# An antibody interface on the acyl-CoA binding protein of Plasmodium ovale

A phenylalanine, carried on a loop between a methionine and an arginine, is the most distinctive residue of the site examined here. The target is a putative acyl-CoA binding protein from Plasmodium ovale, and the binder is an antibody Fv. All structures and outcomes described below are computed, and none is a laboratory measurement.

Target sequence: MNMTDLFDKCVQFINHLPKTEMMSVENKLLLYKYFKQGTIGKCNIVAPSMFRFEERKKYEAWKSIENLSKEEAKKKYVETVSSIYPNWNKEK

Starting design: VH: QVQLQESGPGLVKPSQTLSLTCTVSGDTDGIYLWNWIRQPPGKGLEYIGYISYTGSIYYNPSLKSRVTISRDTSKNQFSLKLSSVTAADTAVYYCASNPGTYWGQGTLVTVSS VL: DVVMTQTPLSLPVTLGQPASISCKSSQSLLGSNGYNYLNWFQQRPGQSPKRLISLASNRDSGVPDRFSGSGSGTDFTLKISRVEAEDVGVYYCWQSFDDPLTFGQGTKLEIK

Predicted complex (target, then binder):
Amino acid sequence: MNMTDLFDKCVQFINHLPKTEMMSVENKLLLYKYFKQGTIGKCNIVAPSMFRFEERKKYEAWKSIENLSKEEAKKKYVETVSSIYPNWNKEK
Amino acid sequence: QVQLQESGPGLVKPSQTLSLTCTVSGDTDGIYLWNWIRQPPGKGLEYIGYISYTGSIYYNPSLKSRVTISRDTSKNQFSLKLSSVTAADTAVYYCASNPGTYWGQGTLVTVSS
Amino acid sequence: DVVMTQTPLSLPVTLGQPASISCKSSQSLLGSNGYNYLNWFQQRPGQSPKRLISLASNRDSGVPDRFSGSGSGTDFTLKISRVEAEDVGVYYCWQSFDDPLTFGQGTKLEIK
Repeated sequence: MNMTDLFDKCVQFINHLPKTEMMSVENKLLLYKYFKQGTIGKCNIVAPSMFRFEERKKYEAWKSIENLSKEEAKKKYVETVSSIYPNWNKEK
Repeated sequence: QVQLQESGPGLVKPSQTLSLTCTVSGDTDGIYLWNWIRQPPGKGLEYIGYISYTGSIYYNPSLKSRVTISRDTSKNQFSLKLSSVTAADTAVYYCASNPGTYWGQGTLVTVSS
Repeated sequence: DVVMTQTPLSLPVTLGQPASISCKSSQSLLGSNGYNYLNWFQQRPGQSPKRLISLASNRDSGVPDRFSGSGSGTDFTLKISRVEAEDVGVYYCWQSFDDPLTFGQGTKLEIK
């Protein structure tokens, strides 16, 4: 399975987590930034106002890794999910 | 709880610099923005600017050339300087945290010759 | 700049009756996270503003439950279910979506 196929499977696992699943703010930011960098690449949004604290933190996280390649970001996304959910890929 | 208190001269002569300090006390863990806001007598609120937890600064364009905001984290204080004041700068000046979670009491600054 | 328009500007109310204040913004205040960056403030005579509501509908700690906020996008409402004498003052909406922050003109609530 290539990195893109593995990444896509990993994203599907996260998207199908029950709404009651409690993930830390730190881990949510890690997944957000690697997802955006892996799918879009270099941060392409206008910086949100500092008053929009949650959105600003997301912007800053993505902007901080804008120099990672899409492939590196996809790998980091999968590594992060594997750290949080060691068994995520064992359903098959 | 958080308390904010403005301090500085209440009377400033035209063309001089208005200088205010806000002292922050209490549990500041949730504060990510330190704001200055003013209210001319009988009028509504006008946003002046902020300094953020990263040190980023924003000034309302209407005041940008005349305003300086700074923060001294060792003293839990942040400051406003407004240069070249006129009677139009007469207002109650407030410091506030975040989008107004906590406010100081306000301090009236009168610009009069 | 985001223009905030409040209606009414003057709101006389009989004690114990409901009150409603409308706030419209010239641009959507809805963030990518699904939150609306609209705040409601009360300024009692001679006092500094006090926040009642954040994120359009979240009542601040210590604010009586007779105060509620609703709305999304560009249209927001502050409701007081039963007005009390202590509610006299000026109410402001305040958008925290874009810089510079901008306020509504204020609604003066009075007991008639």

Binder residues take the prefix H: for the heavy chain or L: for the light chain, and unprefixed residues belong to the target. Numbering runs sequentially along each chain and follows no antibody scheme.

The site comprises the loop residues Ser49, Met50, Phe51 and Arg52, followed by the helical Phe53, Glu54 and Glu55. In the starting model, Phe51 lies among H:Leu33, H:Asn35, H:Tyr47, H:Tyr50, H:Pro99, L:Ser96 and L:Leu101. The heavy chain also covers Met50 and Phe53, while the light chain meets the polar and charged residues. Each step makes replacements in the working design, meaning the best one so far, and is judged against it.

## The flanks of the site

Step 1 makes the replacement H:Y53K in CDR-H2, where the tyrosine rests against Met50 and Phe53 and hydrogen-bonds to Glu60. The variant's affinity is estimated to be close to that of the working design, which stays as it is. The lysine finds no lasting partner, and L:Tyr37 ceases to pack against Glu55. Despite its contacts, H:Tyr53 appears to contribute little on balance.

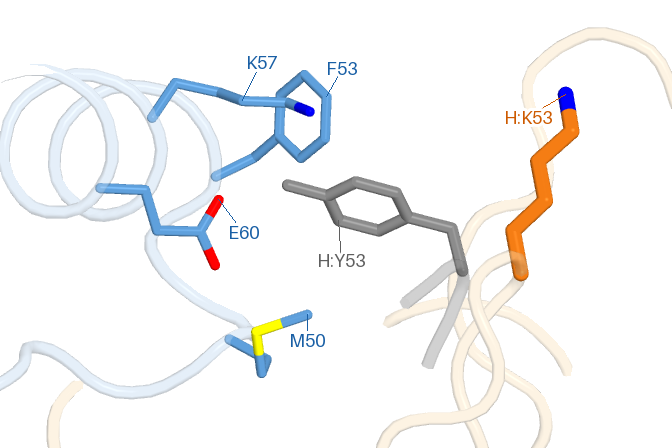
H:Y53K, with the old side chain in gray, the new one in orange, and target residues Met50, Phe53, Lys57 and Glu60 in blue. Here and below, any dashes link polar atoms that lie close in one sampled model; some don't hold up in repeat predictions, and the text doesn't count them.

Step 2 combines H:G30D, at a CDR-H1 glycine with no persistent target contact, and L:S96T, at a CDR-L3 serine that lies against Phe51. Predicted affinity shows a decline, and the pair is set aside. The variant cannot be placed reliably on the target, so there are no contacts to explain the loss or to assign it to either replacement.

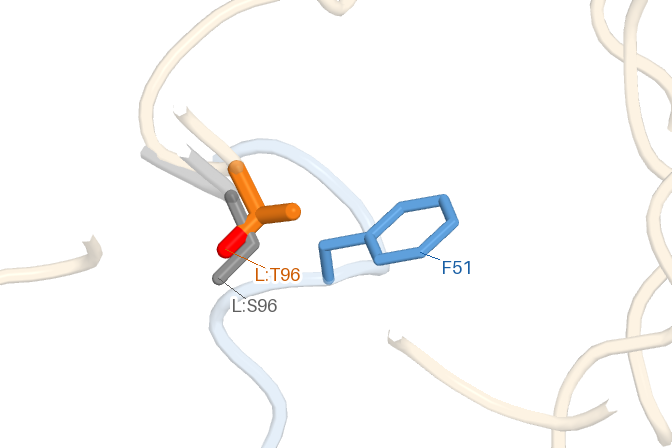
L:S96T beside target Phe51.

Step 3 pairs H:Y53L with L:Y37W. The heavy-chain tyrosine meets Met50, Phe53 and Glu60, while L:Tyr37, in CDR-L1, lies against Arg52 and Glu55 and hydrogen-bonds to the latter. Set against the working design, the variant is predicted to bind far less well, and it is discarded. Its position on the target is uncertain. Since H:Tyr53 was dispensable in step 1, suspicion falls on the tryptophan, which is bulkier than tyrosine and lacks its hydroxyl, although the leucine may also contribute.

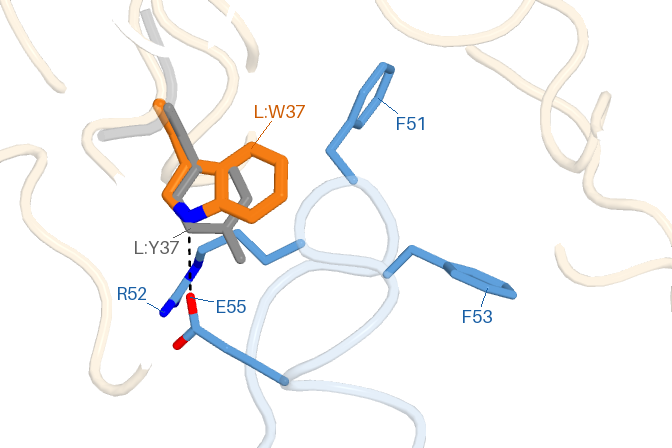
L:Y37W with target Phe51, Arg52, Phe53 and Glu55.

Step 4 introduces L:Y37P and L:F97M. Both original rings lie against Arg52, and the backbone of L:Phe97, in CDR-L3, also hydrogen-bonds to it. The binder's modelled hold on the target is much weaker, and neither replacement is kept. No dependable binding geometry emerges. Aromatic rings suit the flat guanidinium group of arginine, so their joint removal is a plausible cause, and proline may also distort CDR-L1.

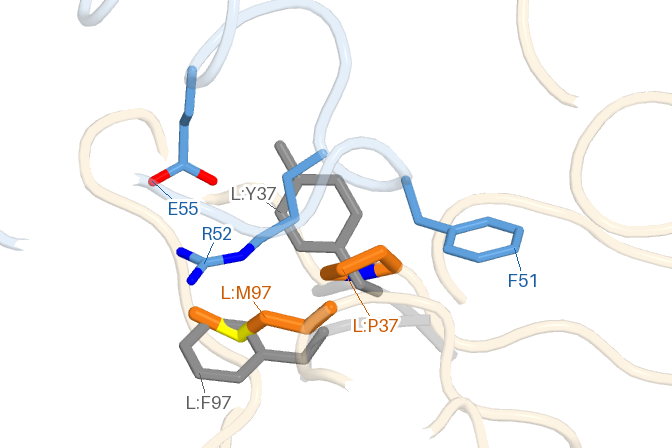
L:Y37P and L:F97M, laid onto the earlier design's pose, with target Phe51, Arg52 and Glu55.

Step 5 makes H:Y32L and L:N33Y. H:Tyr32, in CDR-H1, contacts Phe53, and L:Asn33, in CDR-L1, hydrogen-bonds to Glu54 while resting on Glu55. When the pair is modelled, the complex is greatly destabilized, and the working design stands. Without a trustworthy structure the cause remains conjectural: leucine gives up an aromatic contact, and tyrosine may be too long to reproduce the asparagine's hydrogen bond.

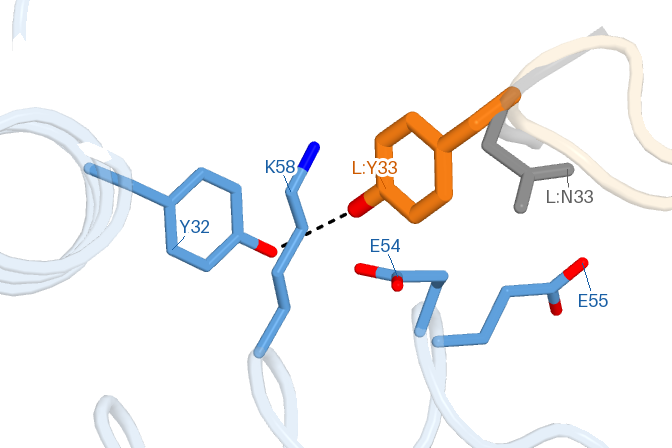
L:N33Y with the target's own Tyr32, Glu54, Glu55 and Lys58.

Step 6 joins L:Y37K, at the tyrosine beside Arg52 and Glu55, to L:L101F, at a CDR-L3 leucine touching Phe51. As a result, predicted affinity decreases sharply, and the variant is dropped. The model settles on no clear arrangement. Lysine could in principle pair with Glu55, but it would also bring positive charge near Arg52, and the new phenylalanine may crowd Phe51.

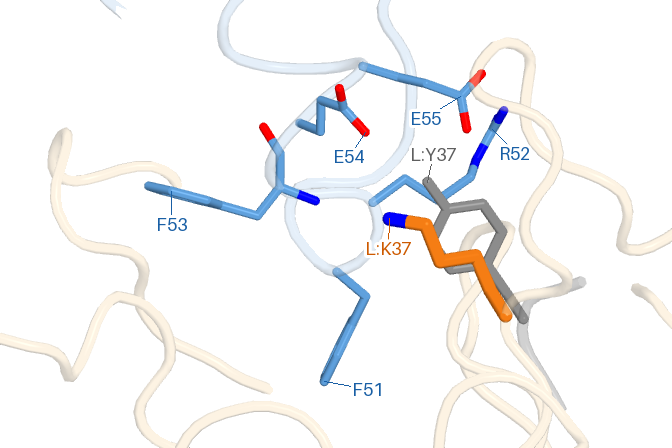
L:Y37K, superimposed on the earlier design's pose, with target residues Phe51 through Glu55.

Step 7 replaces two serines through L:S32P and L:S96D. L:Ser32, in CDR-L1, hydrogen-bonds to Glu55 through both backbone and side chain, and L:Ser96 borders Phe51. Affinity is estimated to be far lower than that of the working design, which is retained. The variant's placement is unreliable, but either replacement could be responsible. Proline has neither a backbone NH nor a hydroxyl to offer a carboxylate, and aspartate would put a charge against a nonpolar ring.

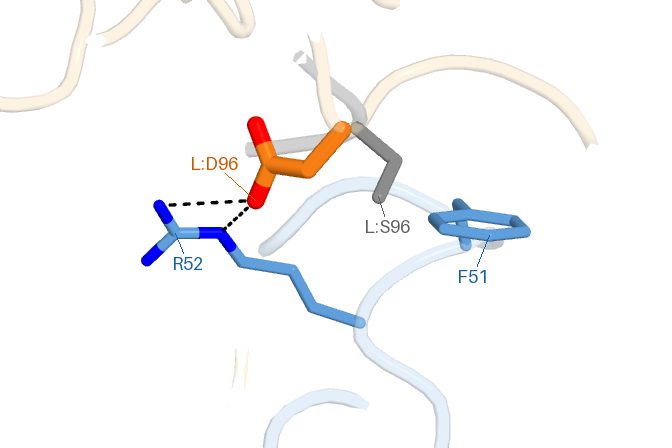
L:S96D with target Phe51 and Arg52.

## The heavy-chain loops and the light-chain rim

Step 8 makes the single replacement H:D29S, at a CDR-H1 aspartate that has no sustained contact with the target. Predicted affinity shows an improvement, and the variant becomes the working design. The serine likewise forms no lasting contact, so the interface does not explain the gain. An effect on loop conformation is possible, as is a benefit from removing negative charge from a binder that faces Glu54 and Glu55.

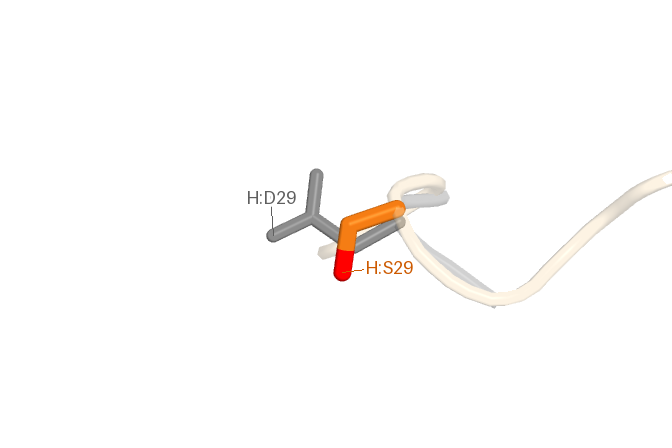
H:D29S, with no target residue near enough to be drawn.

Step 9 combines H:N35G, at a CDR-H1 asparagine lying against Phe51, with L:D98S, at a CDR-L3 aspartate that only grazes Ser49. Compared with the working design, the variant's computed binding is far inferior, and it is not carried forward. No well-defined complex is obtained. Glycine may leave a gap beside Phe51 or loosen the surrounding structure, although its effect cannot be separated from that of L:D98S.

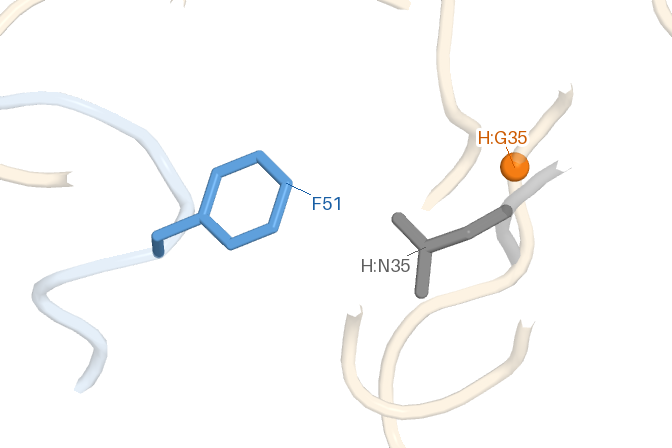
H:N35G beside target Phe51.

Step 10 makes H:Y53K together with L:Y35K. H:Tyr53 still contacts Met50, Phe53 and Glu60, whereas L:Tyr35, in CDR-L1, scarcely reaches Glu54. The binder's predicted hold on the target is stronger, and both lysines enter the working design. H:Lys53 again has no stable partner, but L:Lys35 forms a salt bridge with Glu54. Because H:Y53K alone was neutral in step 1, albeit before H:D29S, the gain probably comes from turning a marginal contact into a complementary charge pair.

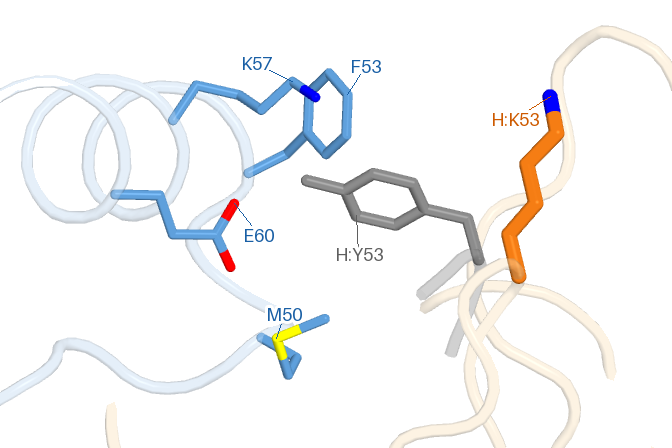
H:Y53K with target Met50, Phe53, Lys57 and Glu60.

Step 11 introduces H:S52N, at a CDR-H2 serine in slight contact with Met50, and L:S32L, at the serine whose backbone and hydroxyl engage Glu55. When these are modelled, the complex is destabilized, and both serines stay. H:Asn52 only brushes Met50, much as the serine does. L:Leu32 preserves the backbone hydrogen bond to Glu55 but loses the side-chain bond, which makes the missing hydroxyl the likelier cause.

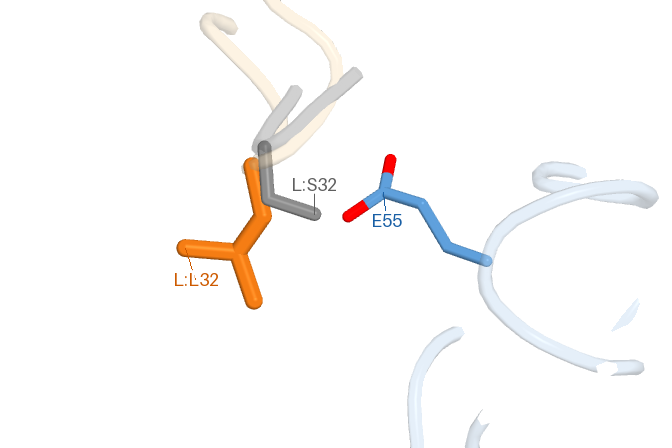
L:S32L beside target Glu55.

## The CDR3 loops around Phe51

Step 12 pairs H:P99L, at the CDR-H3 proline that meets Phe51, with L:D98I, at the aspartate on the fringe of Ser49. With these replacements, expected affinity decreases steeply, and the working design is unchanged. The binding geometry is unresolved. Leucine may reshape the heavy-chain wall of the Phe51 pocket. However, this step and step 9 both remove L:Asp98, so that residue may matter more than its faint contact suggests.

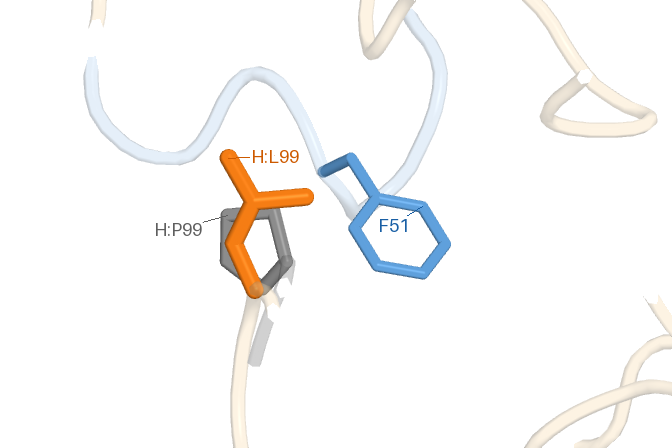
H:P99L, placed on the earlier design's pose, beside target Phe51.

Step 13 makes L:S96T alone, adding a methyl group to the serine that borders Phe51. The variant's affinity is estimated to be lower than that of the working design, and it is set aside. The threonine still touches Phe51, and L:Trp94 now does so too, which shows that an added contact need not improve a prediction. The branched side chain may fit awkwardly in the pocket as it stands, which could also account for the decline in step 2.

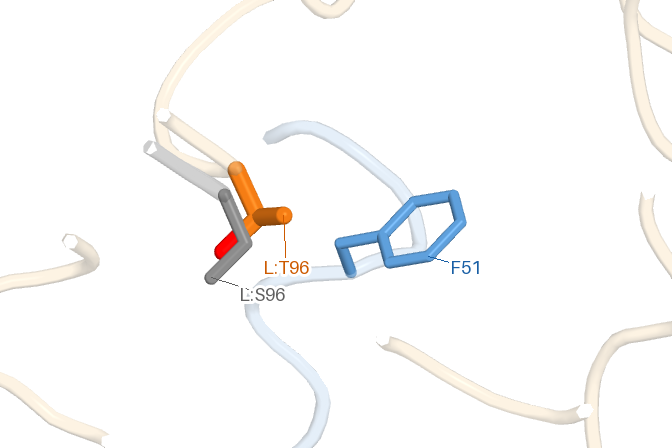
L:S96T with target Phe51.

Step 14 combines L:S96T with L:L101A, so that two CDR-L3 side chains lying against Phe51 change together. Predicted affinity registers an improvement, and the working design takes both replacements. L:Thr96, L:Ala101 and L:Trp94 all contact Phe51. On the heavy-chain side, H:Tyr32 gains a hydrogen bond to the backbone of Phe51, and H:Tyr50 to the backbone of Met50.

Comparison with step 13 shows that L:L101A is favorable when threonine is present, although the alanine is never tested alone. A reasonable inference is that the smaller side chain makes room for the target loop to settle where the heavy-chain tyrosines can reach its backbone.

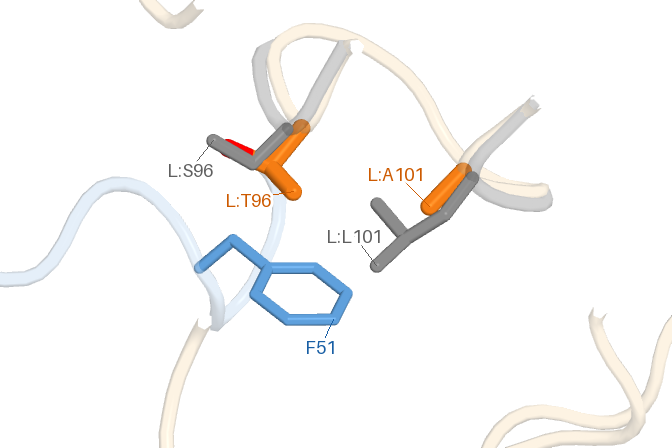
L:S96T and L:L101A around target Phe51.

Step 15 makes L:T96W and L:D99R. The threonine adjoins Phe51, and L:Asp99, also in CDR-L3, rests against Ser49 and hydrogen-bonds to it. Set against the working design, the variant's predicted binding is far inferior, and it is rejected. L:Trp96 contacts Phe51 and L:Tyr37 regains its packing with Glu55, but H:Pro99 loses Phe51 and H:Tyr50 loses its bond to the Met50 backbone. L:Arg99 merely skims Ser49, without a hydrogen bond. The large indole may displace the target loop while the arginine removes a polar anchor, and their shares in the loss are unknown.

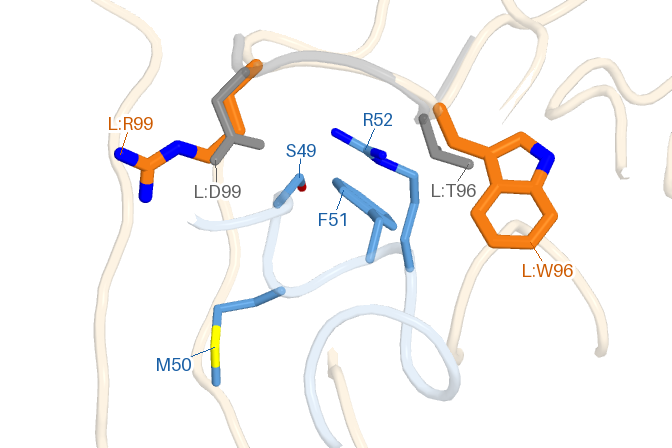
L:T96W and L:D99R with target Ser49, Met50, Phe51 and Arg52.

## The interface as a whole

The best design overall is that of step 14, which carries H:D29S, H:Y53K, L:Y35K, L:S96T and L:L101A. It is predicted to bind far better than the starting design, and its interface is modelled with moderate confidence.

Final design: VH: QVQLQESGPGLVKPSQTLSLTCTVSGDTSGIYLWNWIRQPPGKGLEYIGYISKTGSIYYNPSLKSRVTISRDTSKNQFSLKLSSVTAADTAVYYCASNPGTYWGQGTLVTVSS VL: DVVMTQTPLSLPVTLGQPASISCKSSQSLLGSNGKNYLNWFQQRPGQSPKRLISLASNRDSGVPDRFSGSGSGTDFTLKISRVEAEDVGVYYCWQTFDDPATFGQGTKLEIK

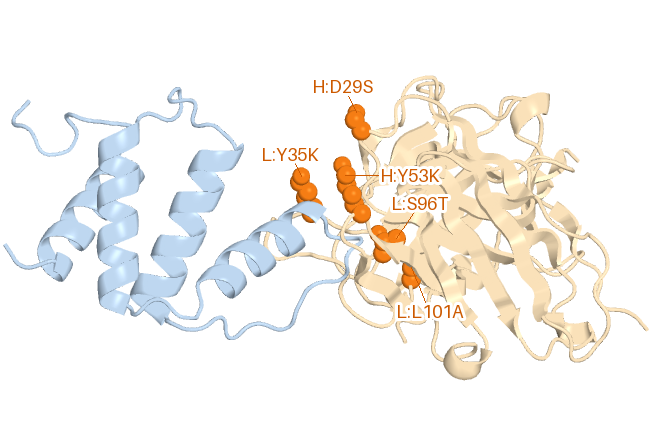
The final complex, with the target in pale blue, the binder in pale orange and the side chains that differ from the start as orange spheres.

The predictions favor a binder that encloses Phe51 without crowding it. H:Leu33, H:Asn35, H:Tyr47 and H:Pro99 line one side of the pocket, and L:Trp94 lines the other with small, uncharged residues at L:96 and L:101. Threonine at L:96 is favored only in company with alanine at L:101. Tyrosines at H:32 and H:50 cover Phe53 and Met50, respectively, and hydrogen-bond to the backbone of the target loop.

Around this pocket, the predictions favor polar complementarity: lysine at L:35 and asparagine at L:33 for Glu54, hydroxyls at L:32 and L:37 for Glu55, aromatic rings at L:37 and L:97 for Arg52, and aspartate at L:99 for Ser49. H:53 tolerates lysine, and serine is preferred to aspartate at H:29 for reasons the contacts leave open. The changes to avoid, inferred mostly from paired replacements, are bulky or charged additions beside Phe51, removal of H:Asn35, H:Pro99 or the CDR-L3 aspartates, and loss of the CDR-L1 hydrogen bonds to Glu54 and Glu55.